# Nanobody mutations against a DUF3553 domain-containing protein

The target was a DUF3553 domain-containing protein from Terriglobia.

Target sequence: MATKQPYAPGAQVEHGKFGLGSVVTCTDEYIVIKFDDHGEKKFISSMALASLKKSDRTPPVEKRATRARKKVAAPPPAAPPTPASQT

Starting nanobody, numbered sequentially along the chain: QVQLVESGGGLVQAGGSLRLSCAASGRGSGIIIVGWFRQAPGKERDIVAAIDTDTGATYYADSVKGRFTISRDNAKNTVYLQMNSLKPEDTAVYYCNAQYDVGDGGYAGASWGQGTQVTVSS

Structure prediction before any mutation:
Amino acid sequence: MATKQPYAPGAQVEHGKFGLGSVVTCTDEYIVIKFDDHGEKKFISSMALASLKKSDRTPPVEKRATRARKKVAAPPPAAPPTPASQT
Amino acid sequence: QVQLVESGGGLVQAGGSLRLSCAASGRGSGIIIVGWFRQAPGKERDIVAAIDTDTGATYYADSVKGRFTISRDNAKNTVYLQMNSLKPEDTAVYYCNAQYDVGDGGYAGASWGQGTQVTVSS
């Protein structure tokens, strides 16, 4: 029962559909990734492993946080959609 | 919303084969990953296999490598799990899950099917 999380917060990844992103959270149940061009996405961790590759890029610095539209005066809701499952 | 229907389960003798199907309806173009999970009585639901629907990349749990094959037919919005050399330990309800993009600014959603029973007699 080796439940290793291959990605730590801050890890750089590339997704086949969404391109480059930075891992925000990775637990046994889910992984949240902030993509440069697609915002935050939440995946079931075990399934996301099929679509993710590690990236050697330098993490982007604060550009995502300041790029958001001015309407982001209220924080976005964080409602995860999925049941957690490991491996 | 994506609706998933599993089929292909049943009773089979050890050493036999089954092919499970996970058909998606409602939307096909937004699905990113499809995975098969299984849950035996009294146990947690565990991943069996997953496939990236764009690239075809696959993942298999160690317990099924070499025996199970996940594949896709994007034209039919269907993912298959070919299960060969079945063992009594493979007895479980098998569920598929599809993760799909809910659009810009959101997060990837997920849908579960209702499950299909696979029973492997010794």

All structures and outcomes here are computational predictions, and none was measured in an assay.

## Design 1: p.Asp54Asn/p.Ala57Gly/p.Gly106Pro

Binder Asp54 and Ala57 (CDR2) and Gly106 (CDR3) had no assignable contacts, since the starting nanobody could not be placed reliably. The mutations strengthened the predicted association and became the baseline. Asn54 grazed target Lys17, Gly57 grazed target Ala50, and Pro106 made no lasting contact. Proline may have stiffened CDR3, but these faint contacts do not explain the gain.

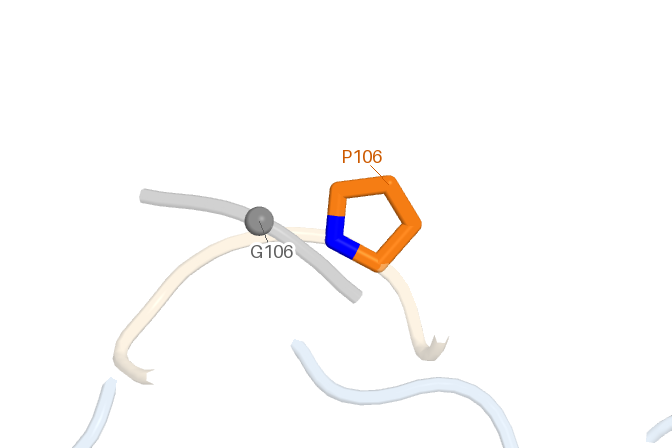
The p.Gly106Pro site, with old side chains gray and new ones orange; target residues, blue elsewhere, are too distant to appear. Dashes in these pictures mark polar contacts in a single prediction; the description keeps to bonds found in a majority of the models.

## Design 2: p.Gly35Leu/p.Ala50Trp/p.Tyr59Asn/p.Gln99Tyr

Binder Gly35 brushed target Met47, and binder Ala50 rested on it. Tyr59 covered target Leu49 and Ala50, while Gln99 lay against target Phe43, Ile44 and Met47, hydrogen-bonding to the Ile44 backbone. The predicted effect was unfavorable. No reliable pose remained, perhaps because larger side chains crowded the methionine.

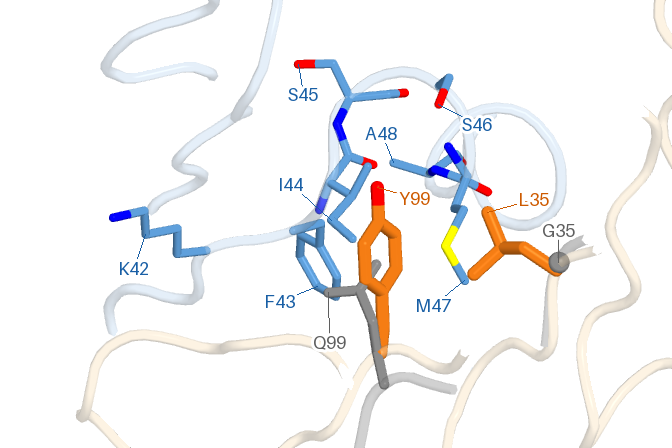
Mutations p.Gln99Tyr/p.Gly35Leu near target Phe43, Ile44 and Met47.

## Design 3: p.Ala108Leu

Ala108, in CDR3, had no persistent target contact. With leucine there, predicted affinity was essentially unchanged. Leu108 reached target Phe18 and Phe43, a sensible hydrophobic pairing, but without clear benefit it was not kept.

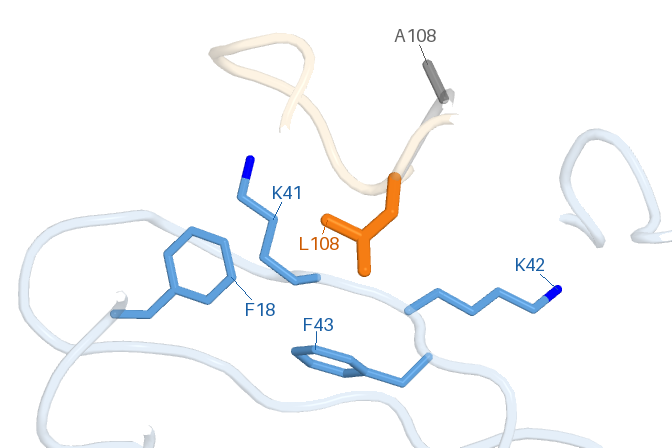
Mutation p.Ala108Leu beside target Phe18 and Phe43.

## Design 4: p.Asp52Tyr/p.Asn97Ile/p.Asp104His

Binder Asp52 sat against target Ser51 and hydrogen-bonded to it, Asn97 touched target Met47, and Asp104 had no regular partner. The result was poorer predicted binding, with no dependable pose. A bulky ring replacing the hydrogen-bonding carboxylate was one plausible cause.

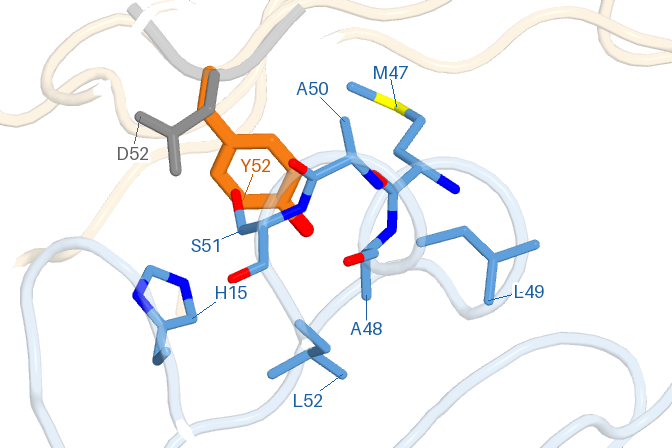
Mutation p.Asp52Tyr near target His15 and Ser51.

## Design 5: p.Val34Ile/p.Gly35Gln/p.Ala110Phe

Binder Val34 and Gly35 skimmed target Met47, while Ala110 made no lasting contact. Relative to the baseline, the mutations weakened the modelled association. The pose became uncertain, again with a side chain added at position 35, where space may be tight.

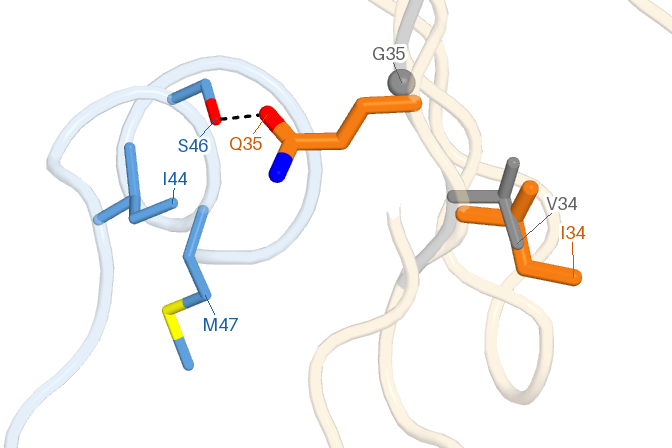
Mutations p.Gly35Gln/p.Val34Ile near target Ser46 and Met47.

## Design 6: p.Asp52Ser

This mutation changed only the binder aspartate that hydrogen-bonded to target Ser51. Its computed effect was unfavorable, and no convincing pose emerged. Serine is small, so crowding was unlikely; the position probably needs the carboxylate's reach or charge.

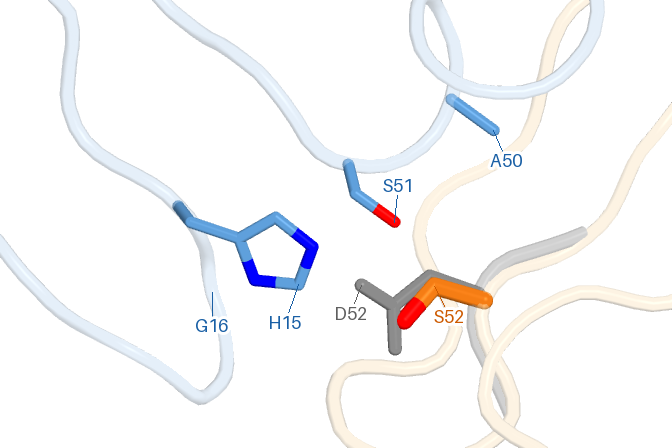
Mutation p.Asp52Ser near target His15 and Ser51.

## Design 7: p.Ile33Ala/p.Asp101Leu/p.Tyr107Asp

Binder Ile33 contacted target Met47 and Ser51, and Tyr107 leaned on target Lys42. Asp101 formed salt bridges with target Lys17 and Lys41 and touched target Phe18. With the mutations in place, expected affinity was about the same, and the baseline stood.

The pose shifted. Ala33 only brushed the old partners, Leu101 lay against target Lys17, and Asp107 disengaged. Binder Ile32, Ala50 and Gln99 lost packing on target Phe18, Met47 and Phe43, respectively. In apparent compensation, Pro106 settled on target Lys41 and Phe43, and Asp104 made a backbone hydrogen bond to that lysine.

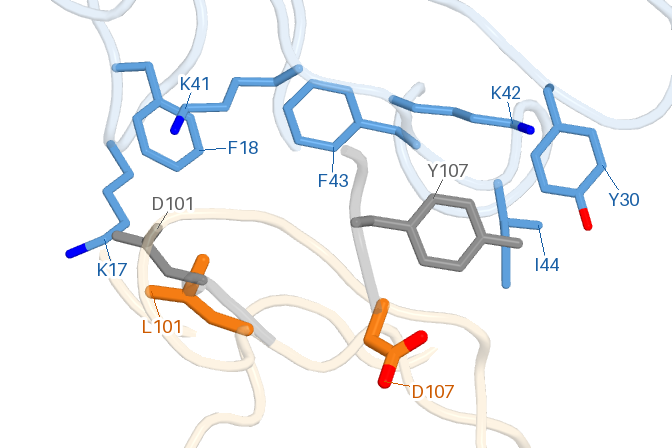
Mutations p.Asp101Leu/p.Tyr107Asp near target Lys17, Phe18, Lys41 and Lys42.

## Design 8: p.Ile32Gln/p.Gly35Asp/p.Tyr107Phe

Binder Ile32 nestled against target Lys17, Phe18 and Phe43, Gly35 grazed target Met47, and Tyr107 touched target Lys42. The upshot was poorer predicted binding and no trustworthy pose. Glutamine and aspartate both brought polar groups to largely hydrophobic surfaces, and either could have been responsible.

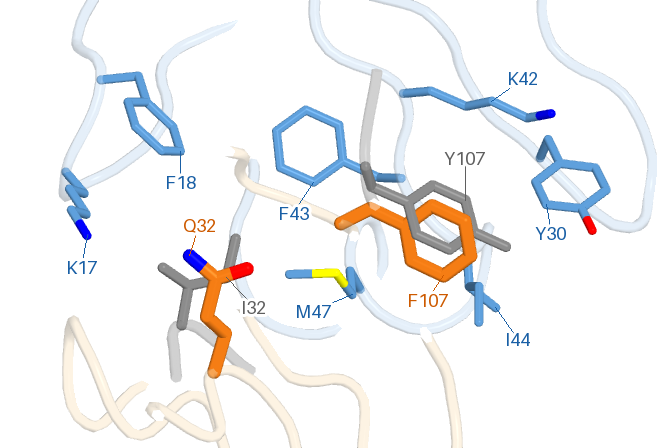
Mutations p.Tyr107Phe/p.Ile32Gln near target Phe18, Lys42 and Phe43.

## Design 9: p.Asp52Arg/p.Asn54Ile/p.Asp101Tyr

Binder Asp52 held target Ser51, Asn54 brushed target Lys17, and Asp101 paired with target Lys17 and Lys41. These mutations weakened the predicted association, leaving the pose unresolved. Losing Asp52 may have sufficed, as it had in design 6.

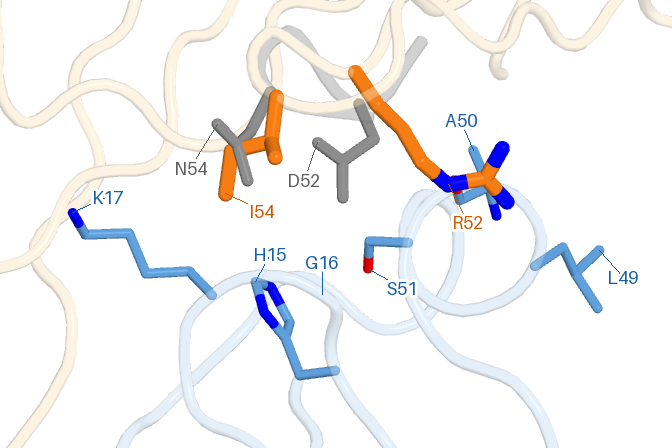
Mutations p.Asp52Arg/p.Asn54Ile near target Lys17 and Ser51.

## Design 10: p.Thr55Gln

Thr55, in CDR2, rested on target Gly16. The mutation was neutral for modelled binding and was not retained. Gln55 made the same contact, its extra length apparently finding no new partner.

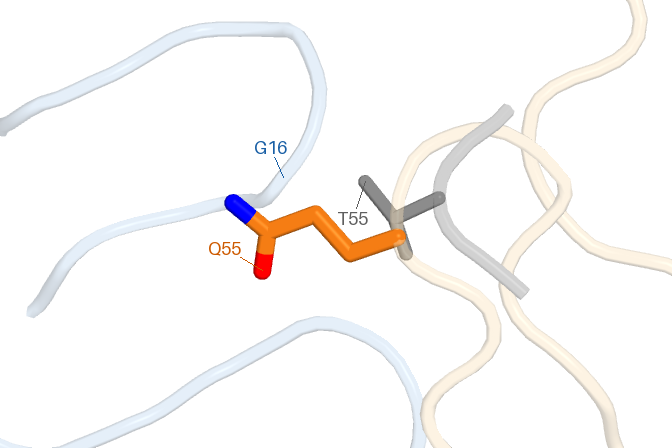
Mutation p.Thr55Gln beside target Gly16.

## Design 11: p.Ile51Pro

Binder Ile51 made only glancing contact with target Ala50. With proline there, predicted affinity was lower and the pose became unreliable. So slight a contact hardly accounts for this; proline, lacking a backbone NH, probably disturbed the strand leading into Asp52.

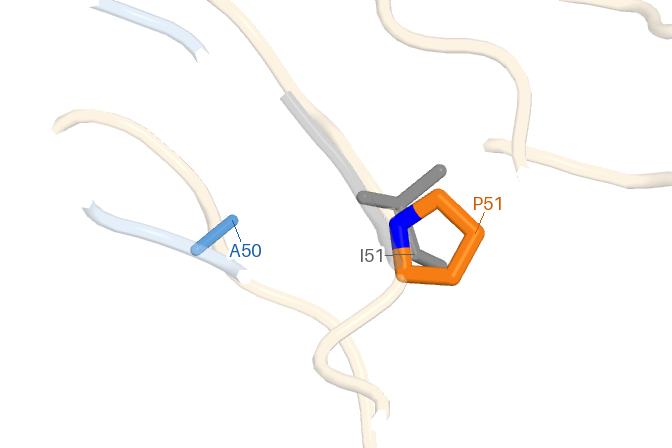
Mutation p.Ile51Pro beside target Ala50.

## Design 12: p.Ile33Phe

Ile33, in CDR1, lay against target Met47 and Ser51. On balance, predicted binding was unaffected, and the baseline stayed. Phe33 spread across target Phe43, Met47, Ala48 and Ala50. Binder Asp52 gained a hydrogen bond to target His15, and Asn54 pressed against target Lys17. However, Asn97 left target Met47 and Asp101 lost its salt bridge to target Lys17, so the changes seemingly cancelled.

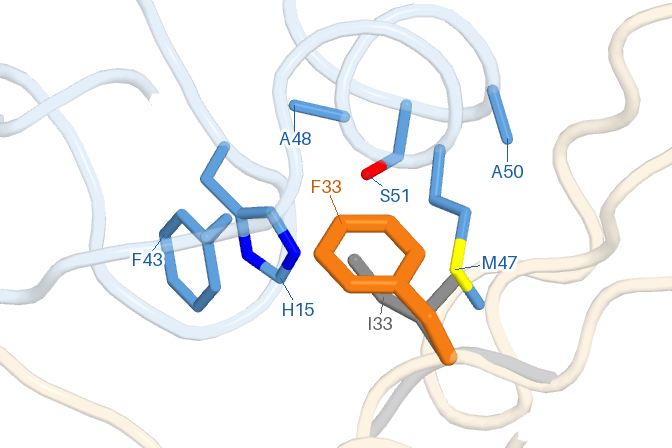
Mutation p.Ile33Phe among target Phe43, Met47, Ala48 and Ala50.

## Design 13: p.Ile33Met/p.Asn54Asp/p.Asp101Pro/p.Tyr107Trp

Binder Ile33 touched target Met47 and Ser51, Asn54 grazed target Lys17, Asp101 bridged target Lys17 and Lys41, and Tyr107 met target Lys42. Compared with the baseline, the computed association weakened, and no pose was convincing. Pro101 may have distorted CDR3, though the mutations could not be separated.

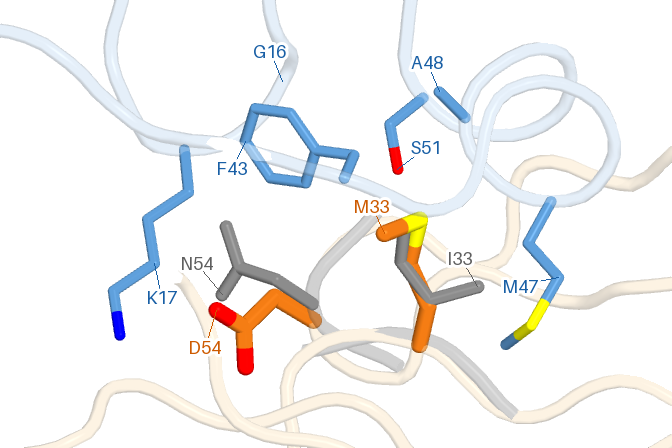
Mutations p.Ile33Met/p.Asn54Asp near target Lys17, Met47 and Ser51.

## Design 14: p.Gly30Thr/p.Thr53Ala/p.Asp101Leu/p.Ala108Leu

Of these binder residues, only Asp101 consistently engaged the target, at Lys17, Lys41 and Phe18. The predicted effect was strongly favorable, and this became the baseline.

Leu101 gave up the salt bridges but rested on target Phe18, while Leu108 met target Phe43. Thr30 and Ala53 made no lasting contact. Binder Gln99 gained a hydrogen bond to the target Lys42 backbone, and Pro106 replaced Gly103 in making a backbone hydrogen bond to target Lys41. The leucines may have covered the aromatic patch together, shedding water more cheaply than a carboxylate could. Each had already appeared in a neutral design, however, and no single mutation could be credited.

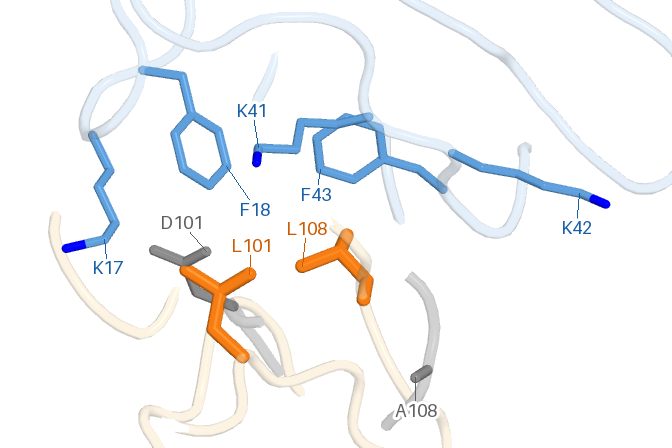
Mutations p.Asp101Leu/p.Ala108Leu beside target Phe18, Lys41 and Phe43.

## Design 15: p.Ile51His/p.Asp52Arg/p.Asn54Ala

Binder Ile51 skimmed target Ala50, Asp52 hydrogen-bonded to target Ser51, and Asn54 brushed target Gly16 and Lys17. Once these were replaced, expected affinity was far lower, with no reliable pose. The improved baseline probably still depended on Asp52, although histidine at 51 may also have unsettled CDR2.

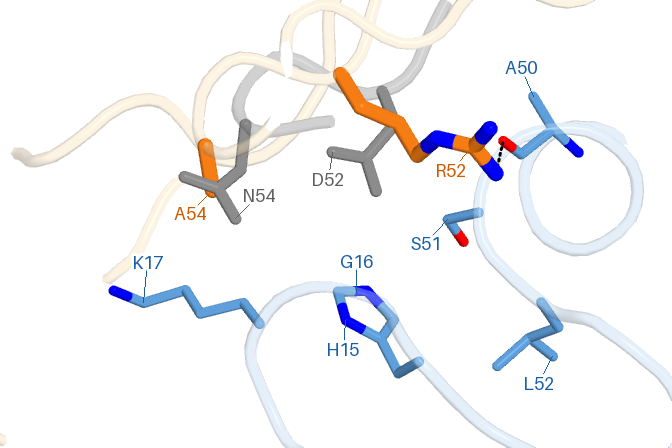
Mutations p.Asp52Arg/p.Asn54Ala near target Gly16, Lys17 and Ser51.

## Design 16: p.Ala98Ser

Ala98, in CDR3, had no persistent target contact. The result was improved predicted binding, and the mutation joined the baseline. Ser98 made no lasting contact either, so the interface offered no explanation; its hydroxyl may have steadied the loop beside Gln99.

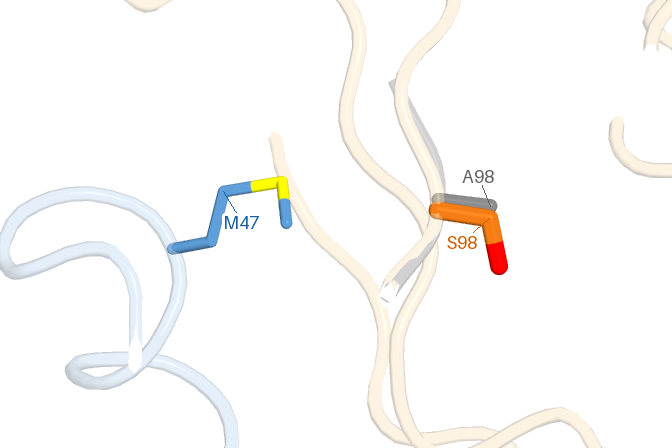
Mutation p.Ala98Ser near target Met47.

## Design 17: p.Ile33Val/p.Gly103Glu/p.Gly109Leu

Binder Ile33 now rested on target Met47, while Gly103 and Gly109 had no regular partners. The mutations strengthened the modelled association and were carried into the baseline. Val33 kept the methionine contact, and neither Glu103 nor Leu109 engaged the target steadily. Replacing glycines may have made CDR3 less flexible, but the contacts did not reveal the cause.

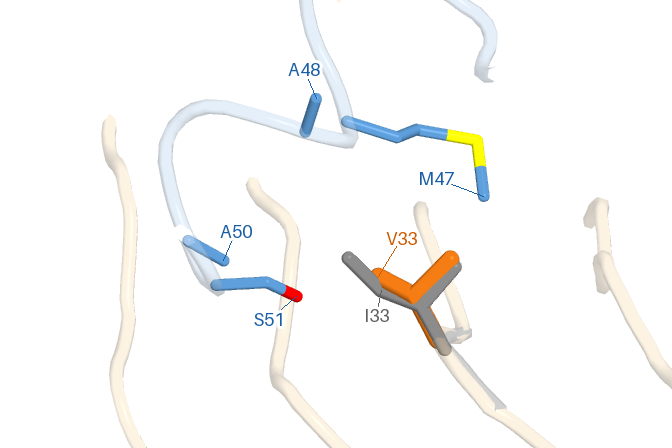
Mutation p.Ile33Val beside target Met47 and Ser51.

## Design 18: p.Ile32Tyr/p.Gly35Ala/p.Ala50Pro

Binder Ile32 lay against target Lys17 and Phe18, while binder Gly35 and Ala50 bordered target Met47. The predicted effect was strongly unfavorable, and no dependable pose remained. Tyrosine might have been too bulky, alanine might have crowded the methionine, or proline might have disrupted the binder's strand.

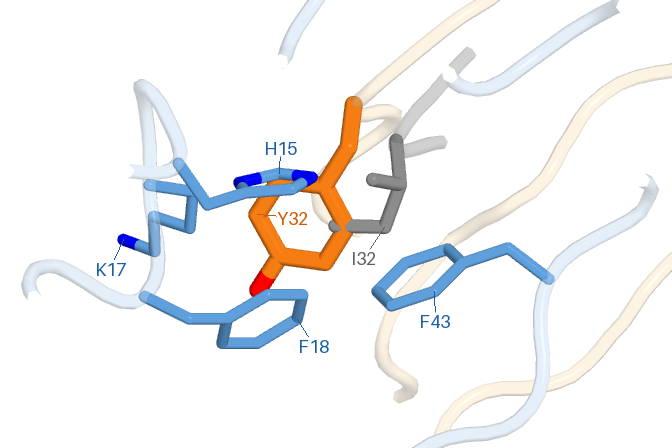
Mutation p.Ile32Tyr near target Lys17, Phe18 and Phe43.

## What this target wants from a binder

Design 17, combining the mutations of designs 1, 14, 16 and 17, was the best overall. It had a confidently modelled interface and far better predicted binding than the start.

Final sequence: QVQLVESGGGLVQAGGSLRLSCAASGRGSTIIVVGWFRQAPGKERDIVAAIDANTGGTYYADSVKGRFTISRDNAKNTVYLQMNSLKPEDTAVYYCNSQYLVEDGPYLLASWGQGTQVTVSS

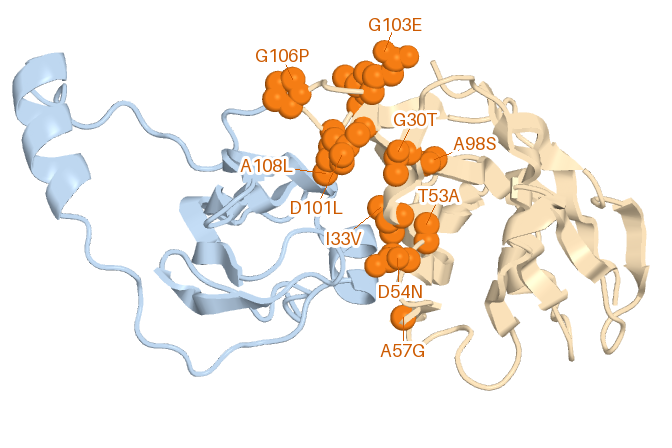
The final complex, with the target pale blue, the binder pale orange and side chains that differ from the start as orange spheres.

The predictions favor a snug, mostly nonpolar socket for target Met47, formed here by binder Val33, Phe37, Ala50 and Asn97. Position 33 tolerated different sizes, whereas every design replacing nearby Gly35 or Ala50 fared worse, though always alongside other mutations. Along the same target helix, binder Ile47 covered Ser46, and the ring of binder Tyr59 covered Leu49 and Ala50.

They also favor aliphatic side chains over target Phe18 and Phe43, supplied by binder Ile32, Leu101 and Leu108. Salt bridges from position 101 were dispensable. The preferred polar contacts were binder Asp52 to target Ser51, the Gln99 amide to the backbone of target Lys42 and Ile44, and the Pro106 backbone hydrogen bond to target Lys41.

The clearest changes to avoid, by these predictions, are replacing binder Asp52 and putting proline at 51. Polar or aromatic residues at 32 and added bulk at 35 or 50 are also suspect. Extra contacts alone did not raise predicted affinity, while serine at 98 helped without a steady contact of its own.